The binder covers a mostly helical surface on a BFD-like [2Fe-2S] binding domain-containing protein from Gammaproteobacteria. Stretches near both ends of the target chain form this surface, where leucines and small residues lie alongside several lysines and arginines. The binder is a 91-residue minibinder that meets it with its second and third helices.

Target sequence: MKPDCHTAMIQLIQQARDAFPFGVPEAELCGGKCIGCPKKLLELVDTELCDWETRLEHGEVPKLGDISRLGKLCRNVHRGLKRNGVV

Starting binder sequence: PTREELLAILNISKREVEEKDTPAEWIEIIAKFMERLYFLILYSKDDNADRVAERFTEAFEEKEDELEGVEKKSEAISLLEEIVNRLIAVL

The predicted pose of the binder on its target:
Amino acid sequence: MKPDCHTAMIQLIQQARDAFPFGVPEAELCGGKCIGCPKKLLELVDTELCDWETRLEHGEVPKLGDISRLGKLCRNVHRGLKRNGVV
Amino acid sequence: PTREELLAILNISKREVEEKDTPAEWIEIIAKFMERLYFLILYSKDDNADRVAERFTEAFEEKEDELEGVEKKSEAISLLEEIVNRLIAVL
Repeated sequence: MKPDCHTAMIQLIQQARDAFPFGVPEAELCGGKCIGCPKKLLELVDTELCDWETRLEHGEVPKLGDISRLGKLCRNVHRGLKRNGVV
Repeated sequence: PTREELLAILNISKREVEEKDTPAEWIEIIAKFMERLYFLILYSKDDNADRVAERFTEAFEEKEDELEGVEKKSEAISLLEEIVNRLIAVL
């Protein structure tokens, strides 16, 4: 793929990091009523974002399918966080 | 998301496709289109956001091979229009 799919993935990662409450303390994430663990959901998406950052640093060029899968993961995690009132 | 927001993204992406001449450039624009849609949906506070997101994933998966293999400007534009129209249909 071309360098601009690389750019699109970088922007997707950056916006995901801006959208999720990675800086919120664990105690605030699980304030007594949890439907799916918000901490584990945040760890799941963080792991994938870090993986892509490493792959991009090593020159891997994403495909459109990679962008779709990461976007889908972000949506699924966001939905889980929304159900728990975290976002 | 609103119909107006979805159409705005479509129109920007169509203009970008019209300004470029190679399939590699059009695939690049499609990637930006997807990024824009994912973040429109992610930041949306509307009750329809989950429905629109699910529809977007379904539409992309159905068209993934066509999108990755786009060879004509008119094909790129038509695929963008079809995806956005499917999202508008579930608002």

All structures and binding outcomes here are predictions from a modeled interface, and none is measured. Each trial is compared with the current lead, which at first is the starting binder.

## Trial 1: D50E

True or false: the D50E variant is predicted to bind the target less tightly than the current lead does. False; predicted binding is roughly equal.

Binder D50, on helix 3, rests against target R79. Glutamate keeps the negative charge and reaches one carbon farther, preserving that contact and adding a salt bridge to the same arginine. The new pairing brings no clear benefit, perhaps because water competes for both charges. The lead is unchanged.

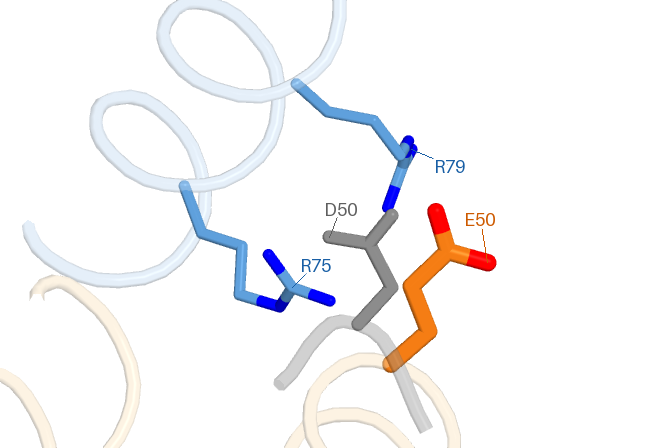
D50E beside target R75 and R79, with the old side chain in gray, the new one in orange and target residues in blue. Only one of the repeated predictions is pictured each time, with dashes for its possible hydrogen bonds; the description keeps to bonds found in a majority of the models.

## Trial 2: F39Y/L42V

Would the F39Y/L42V variant bind the target less well than the current lead? Yes, it is predicted to bind far less well.

On binder helix 2, F39 lies against target L12 and Q15, while L42 meets target H78. Tyrosine adds a polar hydroxyl to the ring, and valine is shorter than leucine and less suited to a helix. Either could disturb the fit, but the variant cannot be placed reliably on the target and neither mutation is tested alone. Both are dropped.

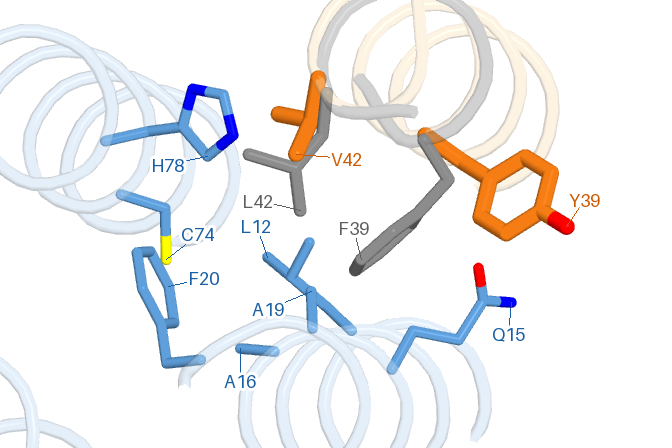
F39Y/L42V laid onto the earlier design's pose, near target L12, Q15 and H78.

## Trial 3: E68K

Is E68K tolerated without loss of predicted affinity? No, predicted affinity falls sharply.

Binder E68, on helix 3, touches target L64 and accepts a hydrogen bond from its backbone. Lysine is longer, reverses the charge and cannot accept that bond. With no dependable model of the bound variant, this trial cannot say which difference matters. E68 stays.

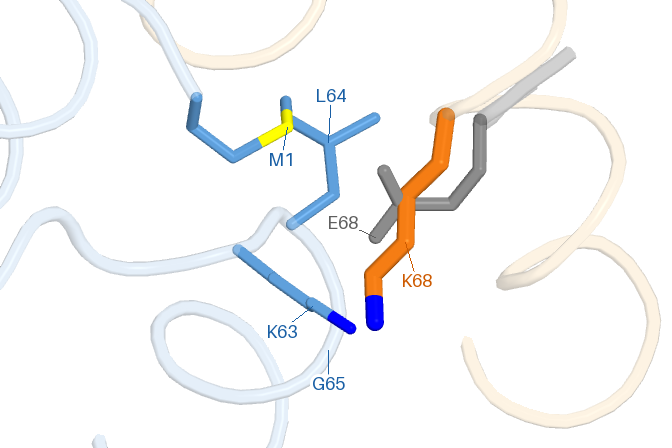
E68K laid onto the earlier design's pose, beside target K63, L64 and G65.

## Trial 4: T57D

Does the T57D variant bind the target more tightly than the current lead does? Yes, it is predicted to bind far more tightly.

Binder T57, on helix 3, leans on target K72. Aspartate keeps this contact and forms a salt bridge with target R75, so its charge appears well matched to this basic patch. Helix 2 gains contacts too: binder E35 now touches target L12 and hydrogen-bonds to its backbone, and binder Y38 reaches target K72. T57D is carried forward in the new lead.

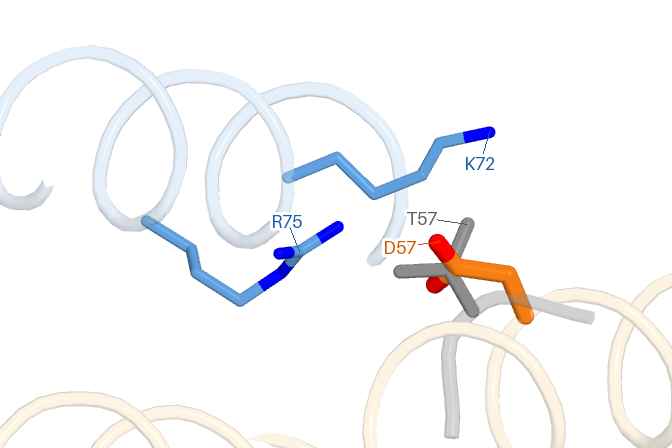
T57D with target K72 and R75.

## Trial 5: E68R

Does E68R reduce the binder's affinity for the target? Yes, it greatly reduces the computed affinity.

Like lysine, arginine puts a long, positive side chain where binder E68 meets the backbone of target L64. Crowding or repulsion from nearby target K63 could be responsible, though the bound arrangement is too uncertain to show either. The mutation is not kept.

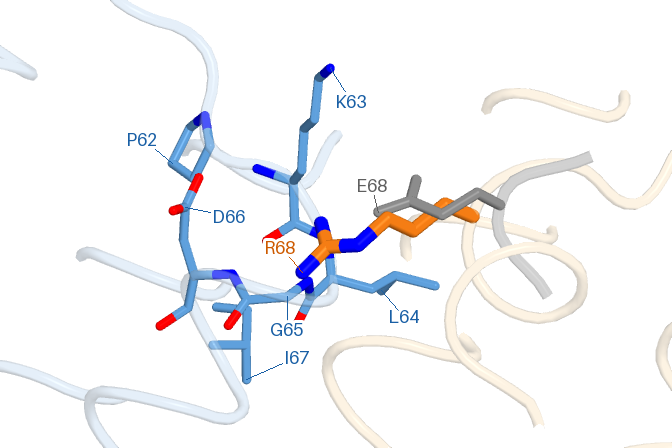
E68R superimposed on the earlier design's pose, near target K63, L64 and G65.

## Trial 6: A31I

Is A31I likely to make the binder stickier toward the target? No, it is predicted to be much less sticky.

Binder A31, on helix 2, only grazes target C5, A8, L64 and I67. Such light contact can look like a cavity waiting to be filled, yet the isoleucine variant yields no trustworthy bound structure. A reasonable inference is that the chains pass too close here for a large, branched side chain. The lead retains A31.

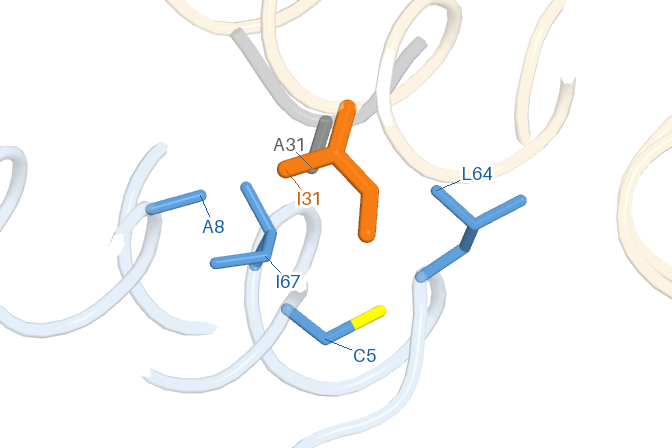
A31I among target C5, A8, L64 and I67.

## Trial 7: Y43Q

True or false: the Y43Q variant is predicted to bind less tightly than the current lead does. True, its predicted binding is weaker.

The ring of binder Y43, on helix 2, sits against target A19, which glutamine hardly reaches. Other contacts also go: binder E35 loses its hydrogen bond to target L12, binder F39 leaves that same leucine, and binder Y38 leaves target K72. A flexible polar side chain seems a poor substitute for a broad ring against alanine's methyl group. Y43 stays.

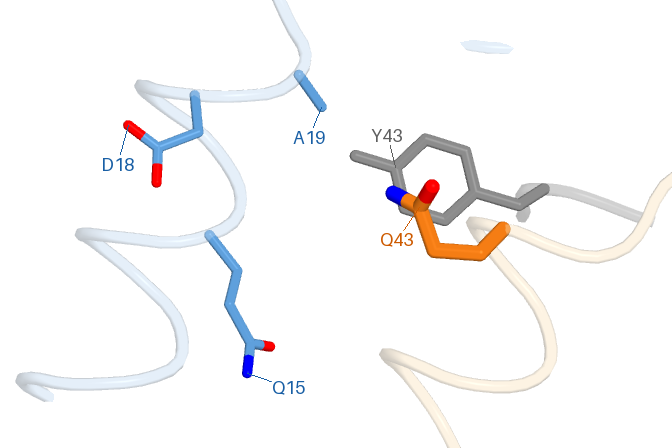
Y43Q facing target Q15, D18 and A19.

## Trial 8: E68V

Would the E68V variant bind the target less well than the current lead? No, it is expected to bind about as well.

Valine at binder position 68 still touches target L64 but gives up the hydrogen bond to its backbone. Neither that bond nor the negative charge therefore appears essential, and a compact nonpolar contact with the leucine may serve equally well. With no gain, the lead keeps E68.

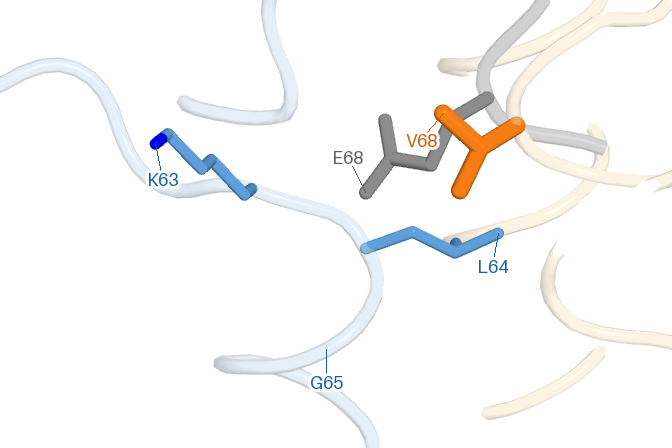
E68V next to target K63, L64 and G65.

## Trial 9: Y43F

Is Y43F tolerated without loss of affinity? Yes, modeled affinity is essentially unchanged.

Phenylalanine lacks the hydroxyl of binder Y43 but maintains the contact with target A19. Taken with the glutamine result, this suggests that the ring does the useful work and the hydroxyl is dispensable. The lead stays as it is.

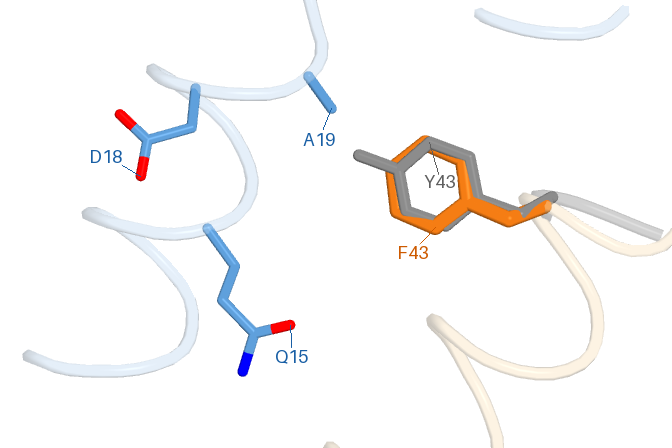
Y43F facing target Q15, D18 and A19.

## Trial 10: E68F

Does the E68F variant bind the target more tightly than the current lead does? No, it is predicted to bind far less tightly.

Phenylalanine might seem a good replacement for binder E68 against target L64, but no reliable complex emerges. Since valine is tolerated while lysine, arginine and this uncharged ring are not, limited room is a simpler explanation than charge alone. The mutation is dropped.

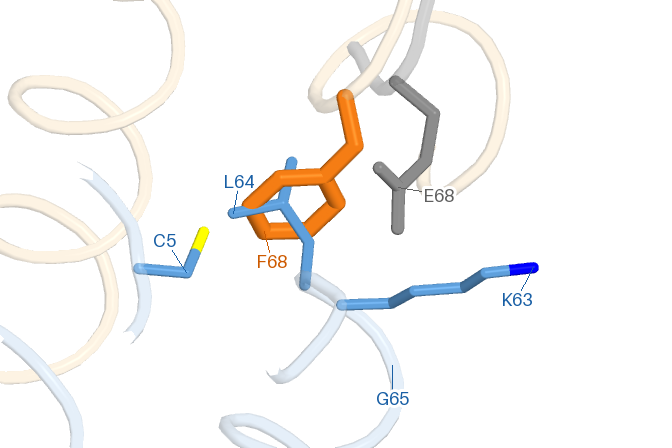
E68F laid onto the earlier design's pose, with target C5, K63, L64 and G65.

## Trial 11: E28D

Does E28D reduce the binder's affinity for the target? Yes, the predicted loss is large.

In the current lead, binder E28 on helix 2 touches target P3 and D4, despite the latter's like charge, and hydrogen-bonds to the backbone of target C5 and A8. The shorter aspartate keeps the packing but bonds to the backbone of target D4 and C5 instead.

Farther along the helix, binder E35 loses its hydrogen bond to target L12, while binder Y38 and F39 lose contact with target K72 and A16, respectively. The reduced reach may shift how the helix sits, even with the charge conserved. E28 stays.

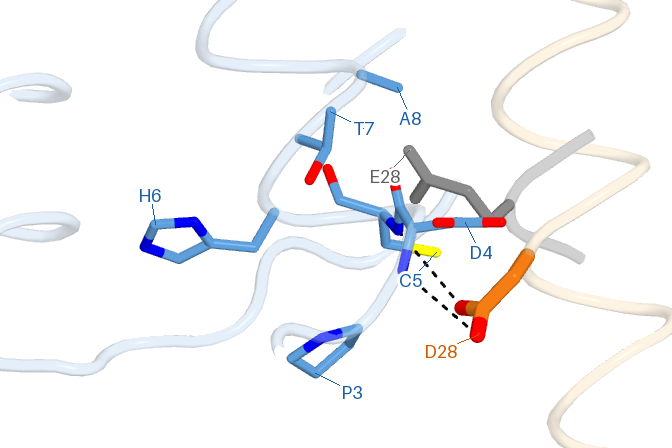
E28D along the target stretch from P3 to A8.

## Trial 12: A31G/D50E

Is A31G/D50E likely to make the binder stickier toward the target? Yes, the prediction is for a stickier binder.

Glycine at binder position 31 still brushes target A8, L64 and I67, but no longer C5. Binder D50 forms salt bridges with target R75 and R79 in the current lead, whereas E50 finds no stable partner here. Elsewhere, binder I27 gains target P3, binder E28 trades packing against target D4 for contact with target T7 and a hydrogen bond to its backbone, and binder E35 loses its bond to target L12.

These mixed changes do not readily explain the gain. Removing a methyl group may ease a tight approach, consistent with A31I, but A31G is not tested alone and D50E was neutral in a different background. The mutations are carried forward together.

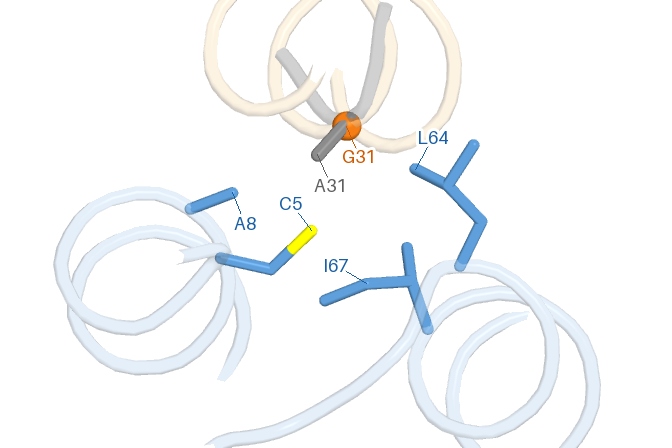
A31G among target C5, A8, L64 and I67.

## Trial 13: Y38D

True or false: the Y38D variant is predicted to bind less tightly than the current lead does. False; its predicted binding is tighter.

Binder Y38, on helix 2, lies across target S68, G71 and K72 and hydrogen-bonds to both the side chain and backbone of that serine. Of these contacts, aspartate retains only target G71, but it adds a salt bridge to target R75. Binder E50 also gains a salt bridge to target R83, while binder A53 loses touch with target R75. Matching the basic surface apparently outweighs the lost ring contacts, and Y38D joins the lead.

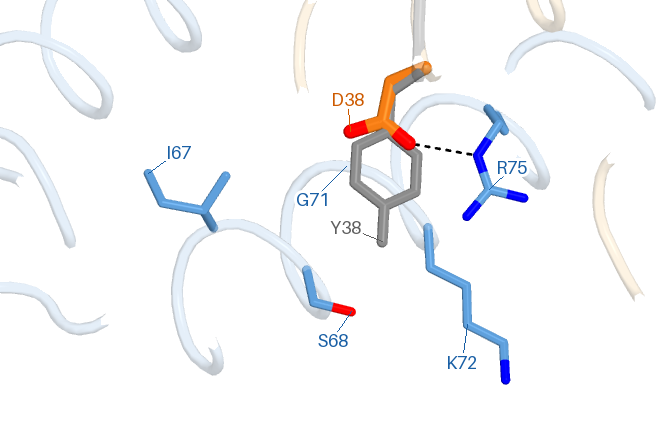
Y38D with target S68, G71, K72 and R75.

## Trial 14: A24H/F60D

Would the A24H/F60D variant bind the target less well than the current lead? Yes, it is expected to bind far less well.

Binder A24, on helix 2, only skims target D4, while binder F60, on helix 3, covers target L64, G65 and S68. Putting a charge on that uncharged patch in place of a ring is plausibly costly, and histidine adds bulk at the other site. Their effects cannot be separated, and the variant's placement is uncertain. Neither is kept.

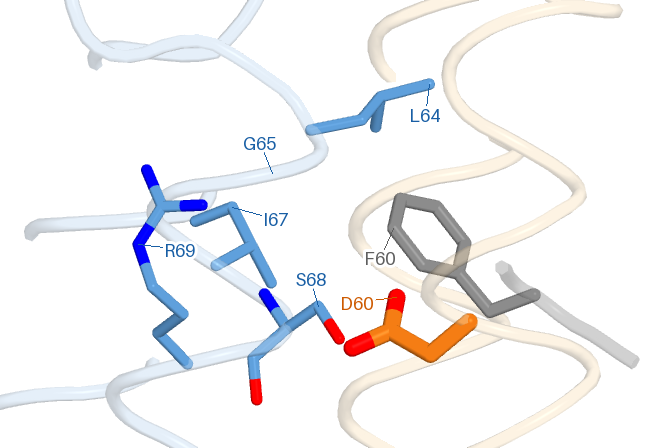
F60D laid onto the earlier design's pose, near target L64, G65 and S68.

## Trial 15: I27H/E50D

Is I27H/E50D tolerated without loss of affinity? Yes, computed affinity stays about the same.

Binder I27, on helix 2, presses against target L64, whereas histidine makes only glancing contact with target C5 and L64. Shortening binder E50 preserves its salt bridge to target R79 but removes its packing there and its bridge to target R83. The thinner contacts do not explain the even result, though they suggest some latitude at these positions. The lead is unchanged.

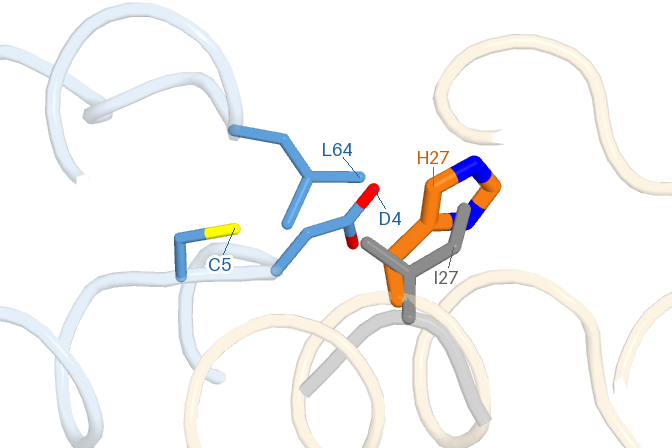
I27H near target D4, C5 and L64.

## Trial 16: D57F

Does the D57F variant bind the target more tightly than the current lead does? No, it is predicted to bind less tightly.

Phenylalanine at binder position 57 keeps the contact with target K72 but loses the salt bridge to target R75. Binder A53 regains contact with that arginine, evidently without making up the difference. Together with T57D, this points to the value of negative charge here. D57 stays.

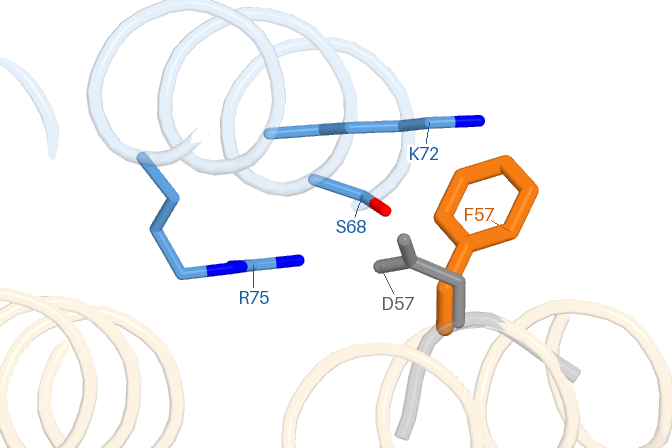
D57F with target S68, K72 and R75.

## The resulting design

The best design in the series carries A31G/Y38D/D50E/T57D. It is predicted to bind far better than the starting binder, and its interface is modeled with confidence.

Final binder sequence: PTREELLAILNISKREVEEKDTPAEWIEIIGKFMERLDFLILYSKDDNAERVAERFDEAFEEKEDELEGVEKKSEAISLLEEIVNRLIAVL

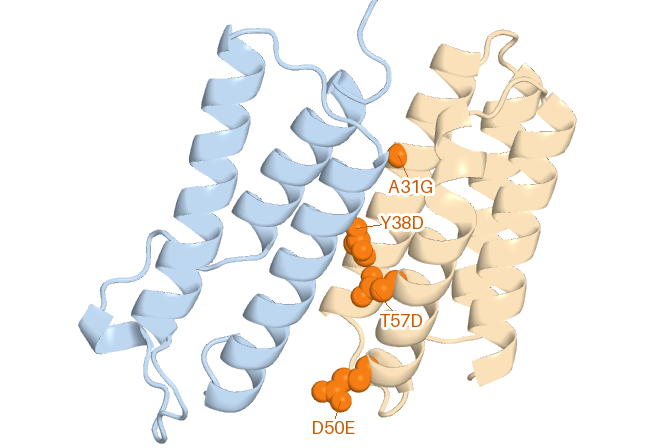
The whole final complex, with the target in pale blue, the binder in pale orange and side chains that differ from the start as orange spheres.

The predictions favor acidic side chains opposite the target's basic patch, above all aspartates at binder positions 38 and 57, both paired with target R75. At binder position 50, near target R79, either acid appears acceptable.

Nonpolar packing flanks these charges. Binder I27, I30, M34 and F60 gather around target L64, binder F39 covers target L12, Q15 and A16, and binder L42 meets target C74, R75 and H78, although none of these binder residues is tested alone. Binder position 43 favors an aromatic ring against target A19.

Elsewhere on the binder, the predictions favor glutamate's reach at position 28, a very small residue at 31, and glutamate or valine at 68. They argue against shortening E28, adding bulk at 31, placing long basic or aromatic residues at 68, removing the acid at 57, and the paired mutations F39Y/L42V and A24H/F60D.